# Editing a minibinder against a DUF305 domain

Our target was a bacterial DUF305 domain-containing protein.

Target sequence: MANAKQIANAVAGSYGKDAGDGLLKLLAGHWGAVKALTDSAKSKSVAGEDKAMNDLGMNAGAIAKFLAGANPNWKESDLDSALLMHGGDHRKQVDLMMSRAPKGEQGAAWTEMQHHMDMIADALADGIAKQFPDKAN

Starting binder: MKEKVRRKLRELMKEGIEENPPKVEIPDASSGDVSEEDLAEALDQLKEKILFYDFVFARAVEELIKEFAS

Folding the sequences together gives this model.
């Protein structure tokens, strides 16, 4: 109850103001792991790429847990799965680049990532509409 | 009615991308002339594009919450 109230207050009042919200910090962790992934690929460190992907996965779980705590219509397991898929899209994009894959394959991977992002966006929007039905009607 | 919220999120994504279009294009690393140094630069450009797109998405979700979660 106290945790849900804190998260609801952050979502409703202050999340978007100074980017000082817990979610933005978790997103910064996601962006940092992407940087680590590309940096490891540049140095041709397979171990570094594997560690970066593990960090992405742990961060995805933390983001999913945070969001599920903020909105009961956001299922933690569904968000976790979607965010892991998104992280996997980044790994695929990097791997295709490192293998010098044809431009068409790199473009297809980008389009697939956009599709997965649309799925995530739909899930988030649906949960918001369910949590605030007065505005959806 | 729930489509109203979904449509708004998609509009915010589109607006964010169009207002600040990615300045980095998808690198063409398939060329036979791509050196190791050119590949490293292409990876940096890919990173910047990924980070930009994720940032636009995060901002769109934030704006959606502000609009509907009051």

Every structure and binding effect here is a computed prediction, and none was measured in an experiment.

## Round 1: A to Q at position 40, K to E at position 47

With these edits to the binder's second helix, predicted engagement of the target persisted unchanged. Q40 kept alanine's contact with target K42 and added a hydrogen bond to its backbone. E47 hydrogen-bonded to target T38, but left K35 and brought negative charge near D39. Gains and costs may have cancelled, and the starting design remained our baseline.

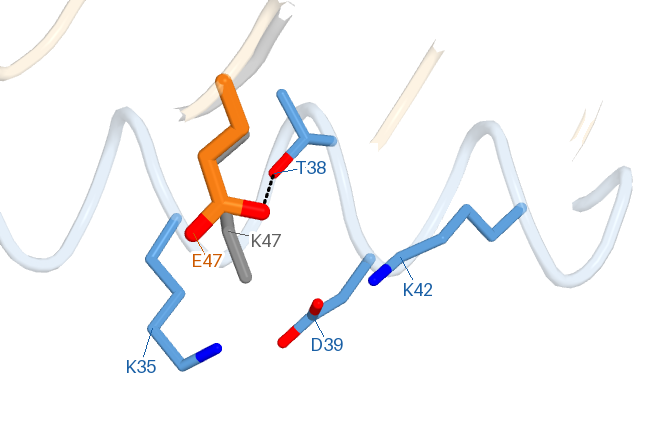
K to E at position 47, with the old side chain gray, the new one orange, and target K35, T38, D39 and K42 blue. Each close-up shows one of several predicted models, with close polar atoms joined by dashes; only those that persist from model to model count as bonds in the text.

## Round 2: R to K at position 10, I to V at position 26, S to V at position 30

So, this variant versus the baseline: they were predicted to bind about the same. In the first helix, K10 lost arginine's salt bridges to target D118 and D122. In the connecting loop, V26 traded target W110 for G107, while V30 settled against M97 and made a backbone hydrogen bond to Q106. The loop may have compensated, but we kept the baseline.

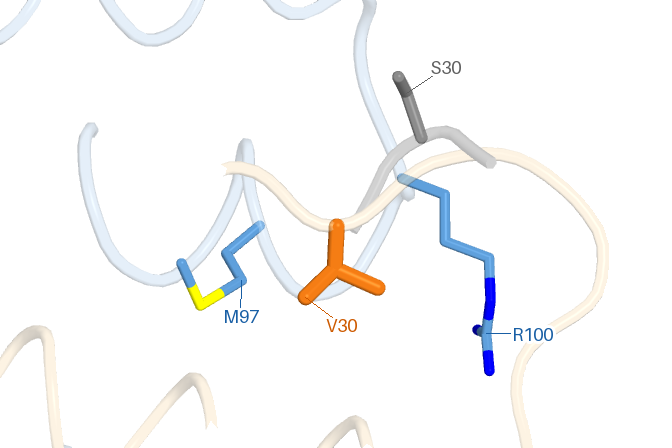
S to V at position 30 near target M97 and R100, with the old binder overlaid on the new pose.

## Round 3: L to G at position 39, I to V at position 65

From what the model said, this pair likely diminished binding, and it was dropped. The variant could not be placed reliably on the target, so we can read only the old contacts. L39 had rested on target M97 and M98, whereas I65 only grazed V11 and I128. Glycine removes a hydrophobic side chain and tends to loosen helices, making it my suspect, though neither edit was tried alone.

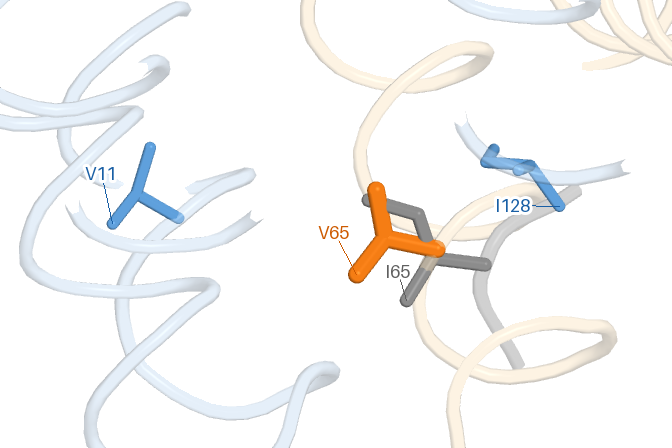
I to V at position 65, with target V11 and I128.

## Round 4: R to K at position 10, E to D at position 36

Modelled engagement held steady, and so did the baseline. D36, though shorter than glutamate, still formed salt bridges with target K44 and R100. K10 again gave up its pairing with target D118 and D122, suggesting that those particular salt bridges were dispensable.

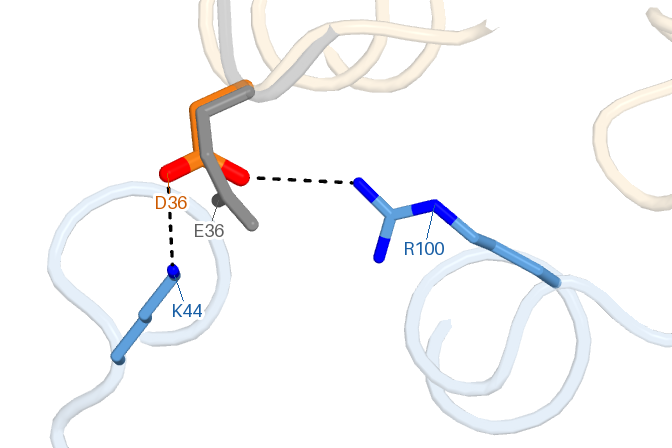
E to D at position 36, with target K44 and R100.

## Round 5: F to Y at position 68, A to S at position 69

This variant versus the baseline? The variant was predicted to bind tighter. At the end of the second helix, F68 had leaned only on target K135; Y68 also reached I128, F132 and A136. S69 kept alanine's contact with target F132. Tyrosine's ring and polar tip plausibly suited this partly exposed, hydrophobic patch, though serine may have contributed. Both edits entered the baseline.

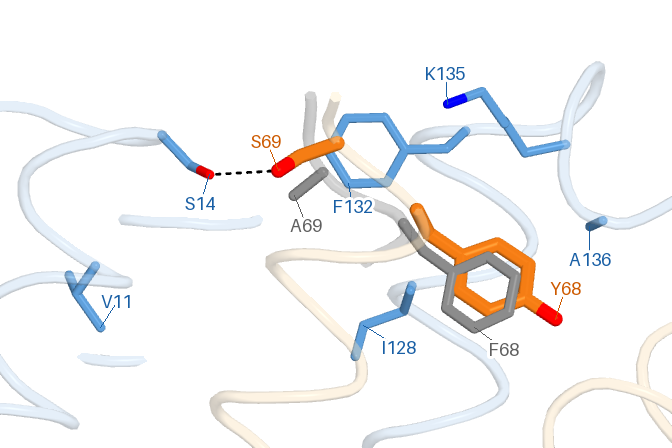
F to Y at position 68 and A to S at position 69, with target I128, F132, K135 and A136.

## Round 6: K to V at position 2, A to V at position 29, E to A at position 62

According to the model, these edits likely enhanced binding. V2 stayed against target D126 while removing a positive charge from beside K130. In the loop, V29 kept alanine's contact with target R100 and added M97. A62 retained target I7 but let go of A10. Less repulsion and more hydrophobic packing could both have helped, and we carried all three forward.

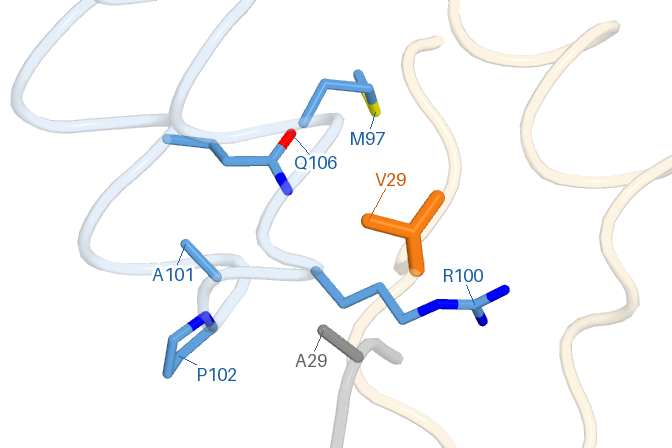
A to V at position 29, with target M97, R100 and neighboring residues.

## Round 7: M to S at position 1, L to I at position 43

Predicted engagement of the target intensified. Where the binder's M1 had rested on target A136, S1 made a backbone-to-backbone hydrogen bond. I43 kept leucine's contacts with target K42, M97 and M98, and exchanged A41 for T38. Isoleucine branches nearer the backbone and may have fitted better between these target helices, but we cannot divide the credit. This became the baseline.

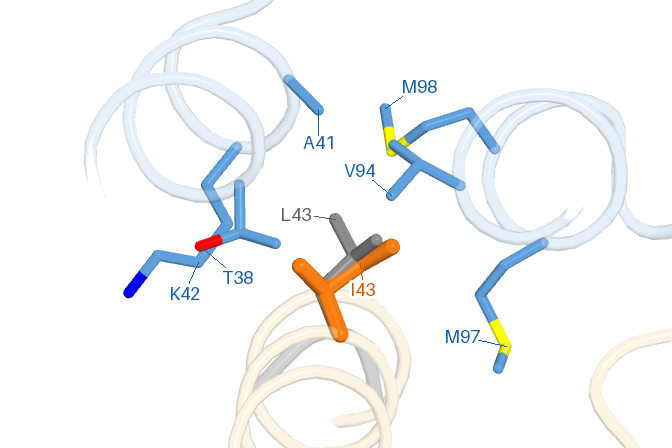
L to I at position 43, with target T38, A41, K42, M97 and M98.

## Round 8: V to A at position 29, Y to F at position 53, D to M at position 54

Set against the baseline, the variant was predicted to bind more weakly. Look at binder D54: it had hydrogen-bonded to target H30, H86 and H90. Methionine lacks that carboxylate and merely lay against H30. A29 also lost target M97, while F53 added M113 and M117 to its W110 contact. The broken histidine network seemed the likeliest cost, and we kept none of the edits.

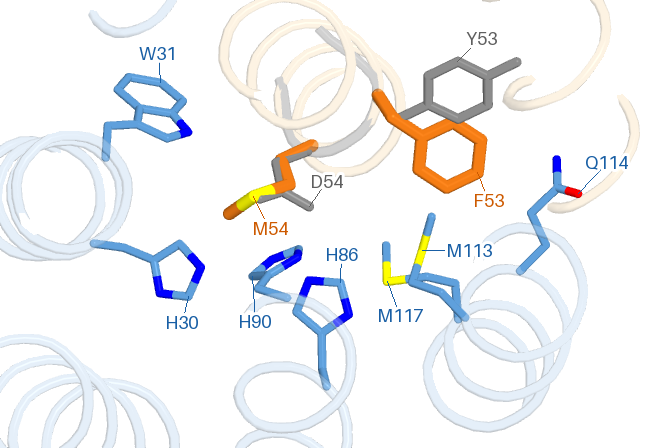
D to M at position 54 and Y to F at position 53, with target H30, H86, H90, M113 and M117.

## Round 9: A to L at position 40, K to L at position 49

From what the model said, these edits likely had no effect on binding. L40 reached beyond target K42 to M98. L49 lay against target W110 as lysine had, so a hydrocarbon stretch apparently sufficed there, charged or not. The baseline stood.

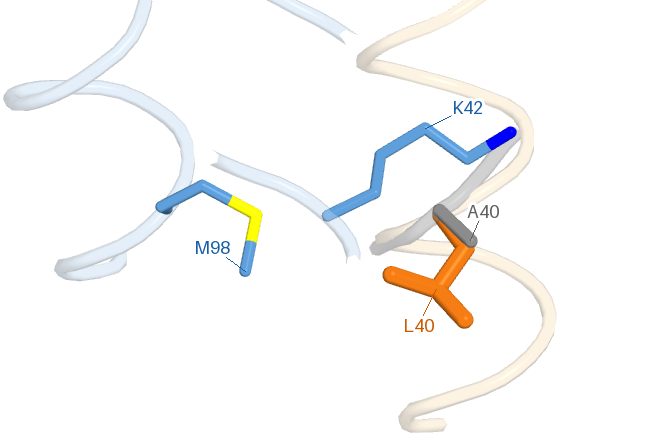
A to L at position 40, with target K42 and M98.

## Round 10: L to K at position 9, R to H at position 10

Engagement waned in the prediction, and the pair was set aside. L9 had covered target A121 and A125. K9 left A125 and formed salt bridges with D118 and D122, the former partners of binder R10, while H10 made no lasting contact. Since losing R10's salt bridges had been tolerated before, I suspect the cost lay in putting a charge where leucine had packed.

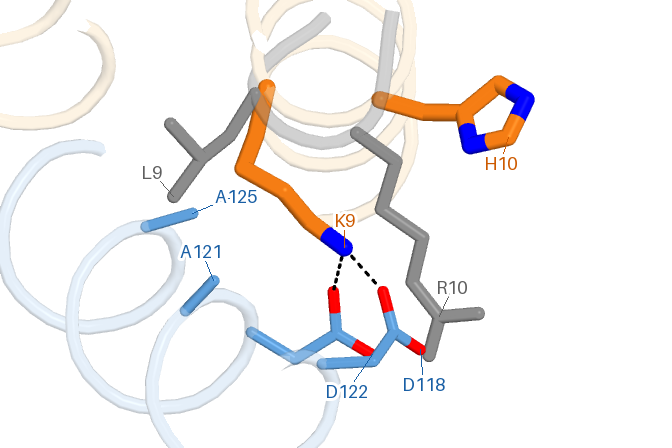
L to K at position 9 and R to H at position 10, with target D118, A121, D122 and A125.

## Round 11: V to A at position 5, F to L at position 57

So, variant versus baseline: predicted binding was about equal. A5 kept target A125 but lost A129 and A136. L57 kept target M117 and A121 but lost I120 and L124. New contacts elsewhere, including binder Y53 on target M117, may have offset the smaller side chains. We stayed with the baseline.

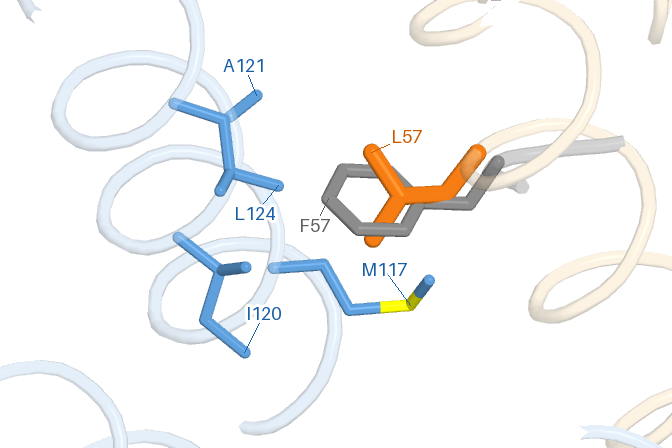
F to L at position 57, with target M117, I120, A121 and L124.

## Round 12: L to K at position 9, F to W at position 57, E to D at position 63

The model suggested that this combination diminished binding, so it went no further. W57 kept phenylalanine's contacts and added a hydrogen bond to the backbone of target M117. Position 63 only skimmed the target with either residue. K9 again left target A125 for D118 and D122, and binder R10 lost D118. That repetition pointed toward lysine, without clearing the bulkier tryptophan.

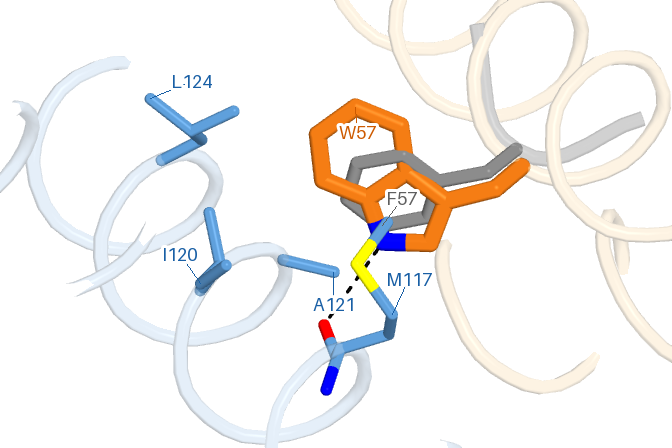
F to W at position 57, with target M117, I120, A121 and L124.

## Round 13: V to A at position 5, A to L at position 40, F to L at position 57

Predicted engagement stayed where it was, leaving the baseline in place. A5 again held only target A125, and L40 again added M98. This time L57 retained target I120, though still not L124. Edits tolerated in earlier rounds remained tolerated together.

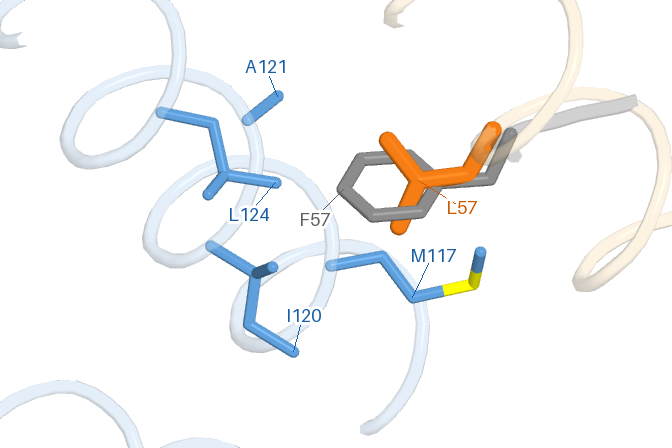
F to L at position 57 in this combination, with target M117, I120, A121 and L124.

## Round 14: S to M at position 1, M to L at position 13, V to A at position 29

Compared with the baseline, this variant was expected to bind more weakly. The binder's M1 touched target N137 but lost the backbone hydrogen bond to A136. L13 drew away from target A121, and A29 again lost M97. Two of these edits reversed earlier changes, which was consistent with S1 or V29 mattering. We kept the baseline.

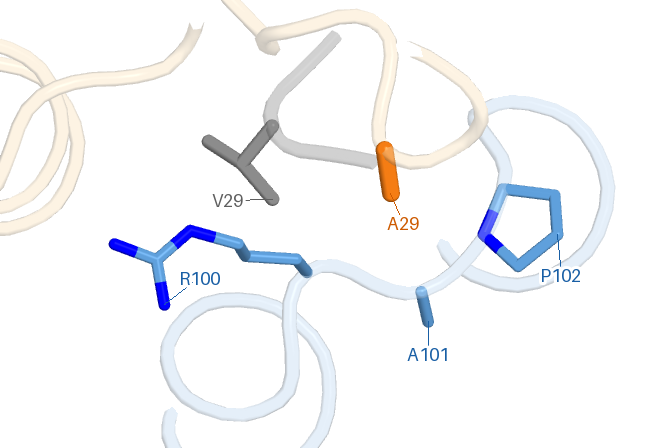
V to A at position 29 near target R100, A101 and P102, with the old binder overlaid on the new pose.

## Round 15: I to M at position 43, K to I at position 47

By the model's account, these edits likely made no difference to binding. M43 added target V94 to isoleucine's contacts, and I47 added V34 to lysine's. Meanwhile binder A40 and D44 stopped packing against target K42, so the contact may simply have been redistributed. Neither edit was retained.

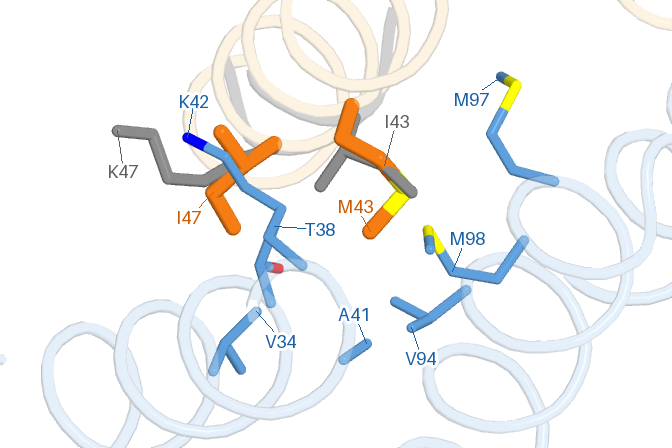
I to M at position 43 and K to I at position 47, with target V34, T38, V94, M97 and M98.

## Round 16: R to Y at position 6, M to Q at position 13, R to A at position 59

Modelled engagement weakened, and the baseline stayed. Y6 lay against target A121, D122 and A125, but could not replace arginine's salt bridges to D122 and D126. Binder R10 lost its bridge to D122 as well. Q13 left target A121, while A59 still touched I7. Removing positive charge opposite that acidic stretch was one plausible cause.

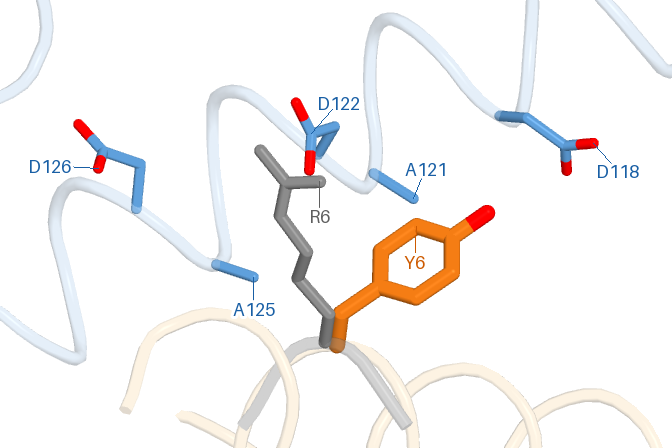
R to Y at position 6, with target A121, D122, A125 and D126.

## Round 17: I to L at position 17, E to D at position 41, K to G at position 47

So, this variant versus the baseline: the variant was predicted to bind tighter, and all three edits were kept. The contacts did not readily explain it. Binder positions 17 and 41 had no persistent target contact before or after, and G47 only brushed T38, where lysine had packed against K35 and T38. Perhaps removing the side chain let the helix resettle, since binder L39 gained target R100 and I43 gained A41, although both lost M98.

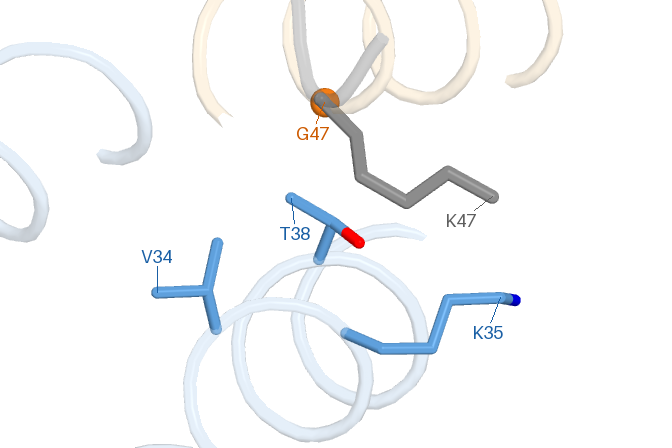
K to G at position 47, with target V34, K35 and T38.

## What this target wants from a binder

The best design combined the edits from rounds 5, 6, 7 and 17. It had a confidently modelled interface and was predicted to bind far better than the starting design.

Final binder: SVEKVRRKLRELMKEGLEENPPKVEIPDVSSGDVSEEDLADAIDQLGEKILFYDFVFARAVAELIKEYSS

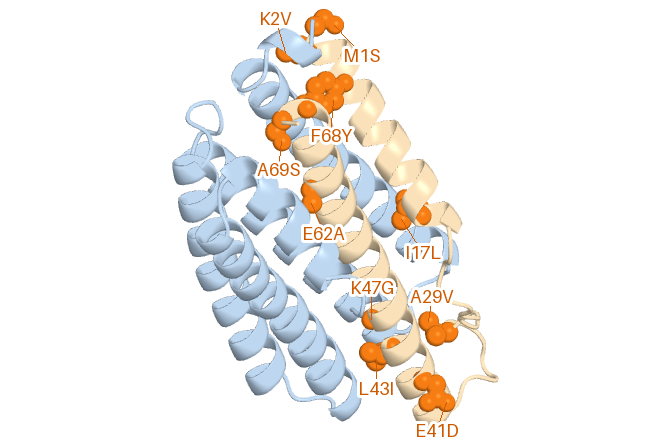
The final complex, with the target pale blue, the binder pale orange, and side chains that differ from the start as orange spheres.

The predictions favored a long, largely hydrophobic binder face. V29, L39, I43 and L46 gathered around target M97, while I50 and Y53 met W110. F57 covered target M117 through L124, though leucine also served, and Y68 lay against I128, F132, K135 and A136. Within that face, the predictions favored a polar D54 opposite target H30, H86 and H90.

Along the first helix, they favored small, uncharged residues at binder positions 1 and 2, hydrophobic L9 over target A121 and A125, and positive R6 facing D122 and D126. Either acidic residue at binder position 36 paired with target K44 and R100. Binder positions 40, 47 and 49 tolerated varied side chains, and enlarging position 40 brought no predicted gain.

Because edits always came in groups, the cautions remain inferences. The predictions argued against lysine at binder position 9, shrinking V29, stripping L39 to glycine, and giving up the charged side chains of R6 or D54.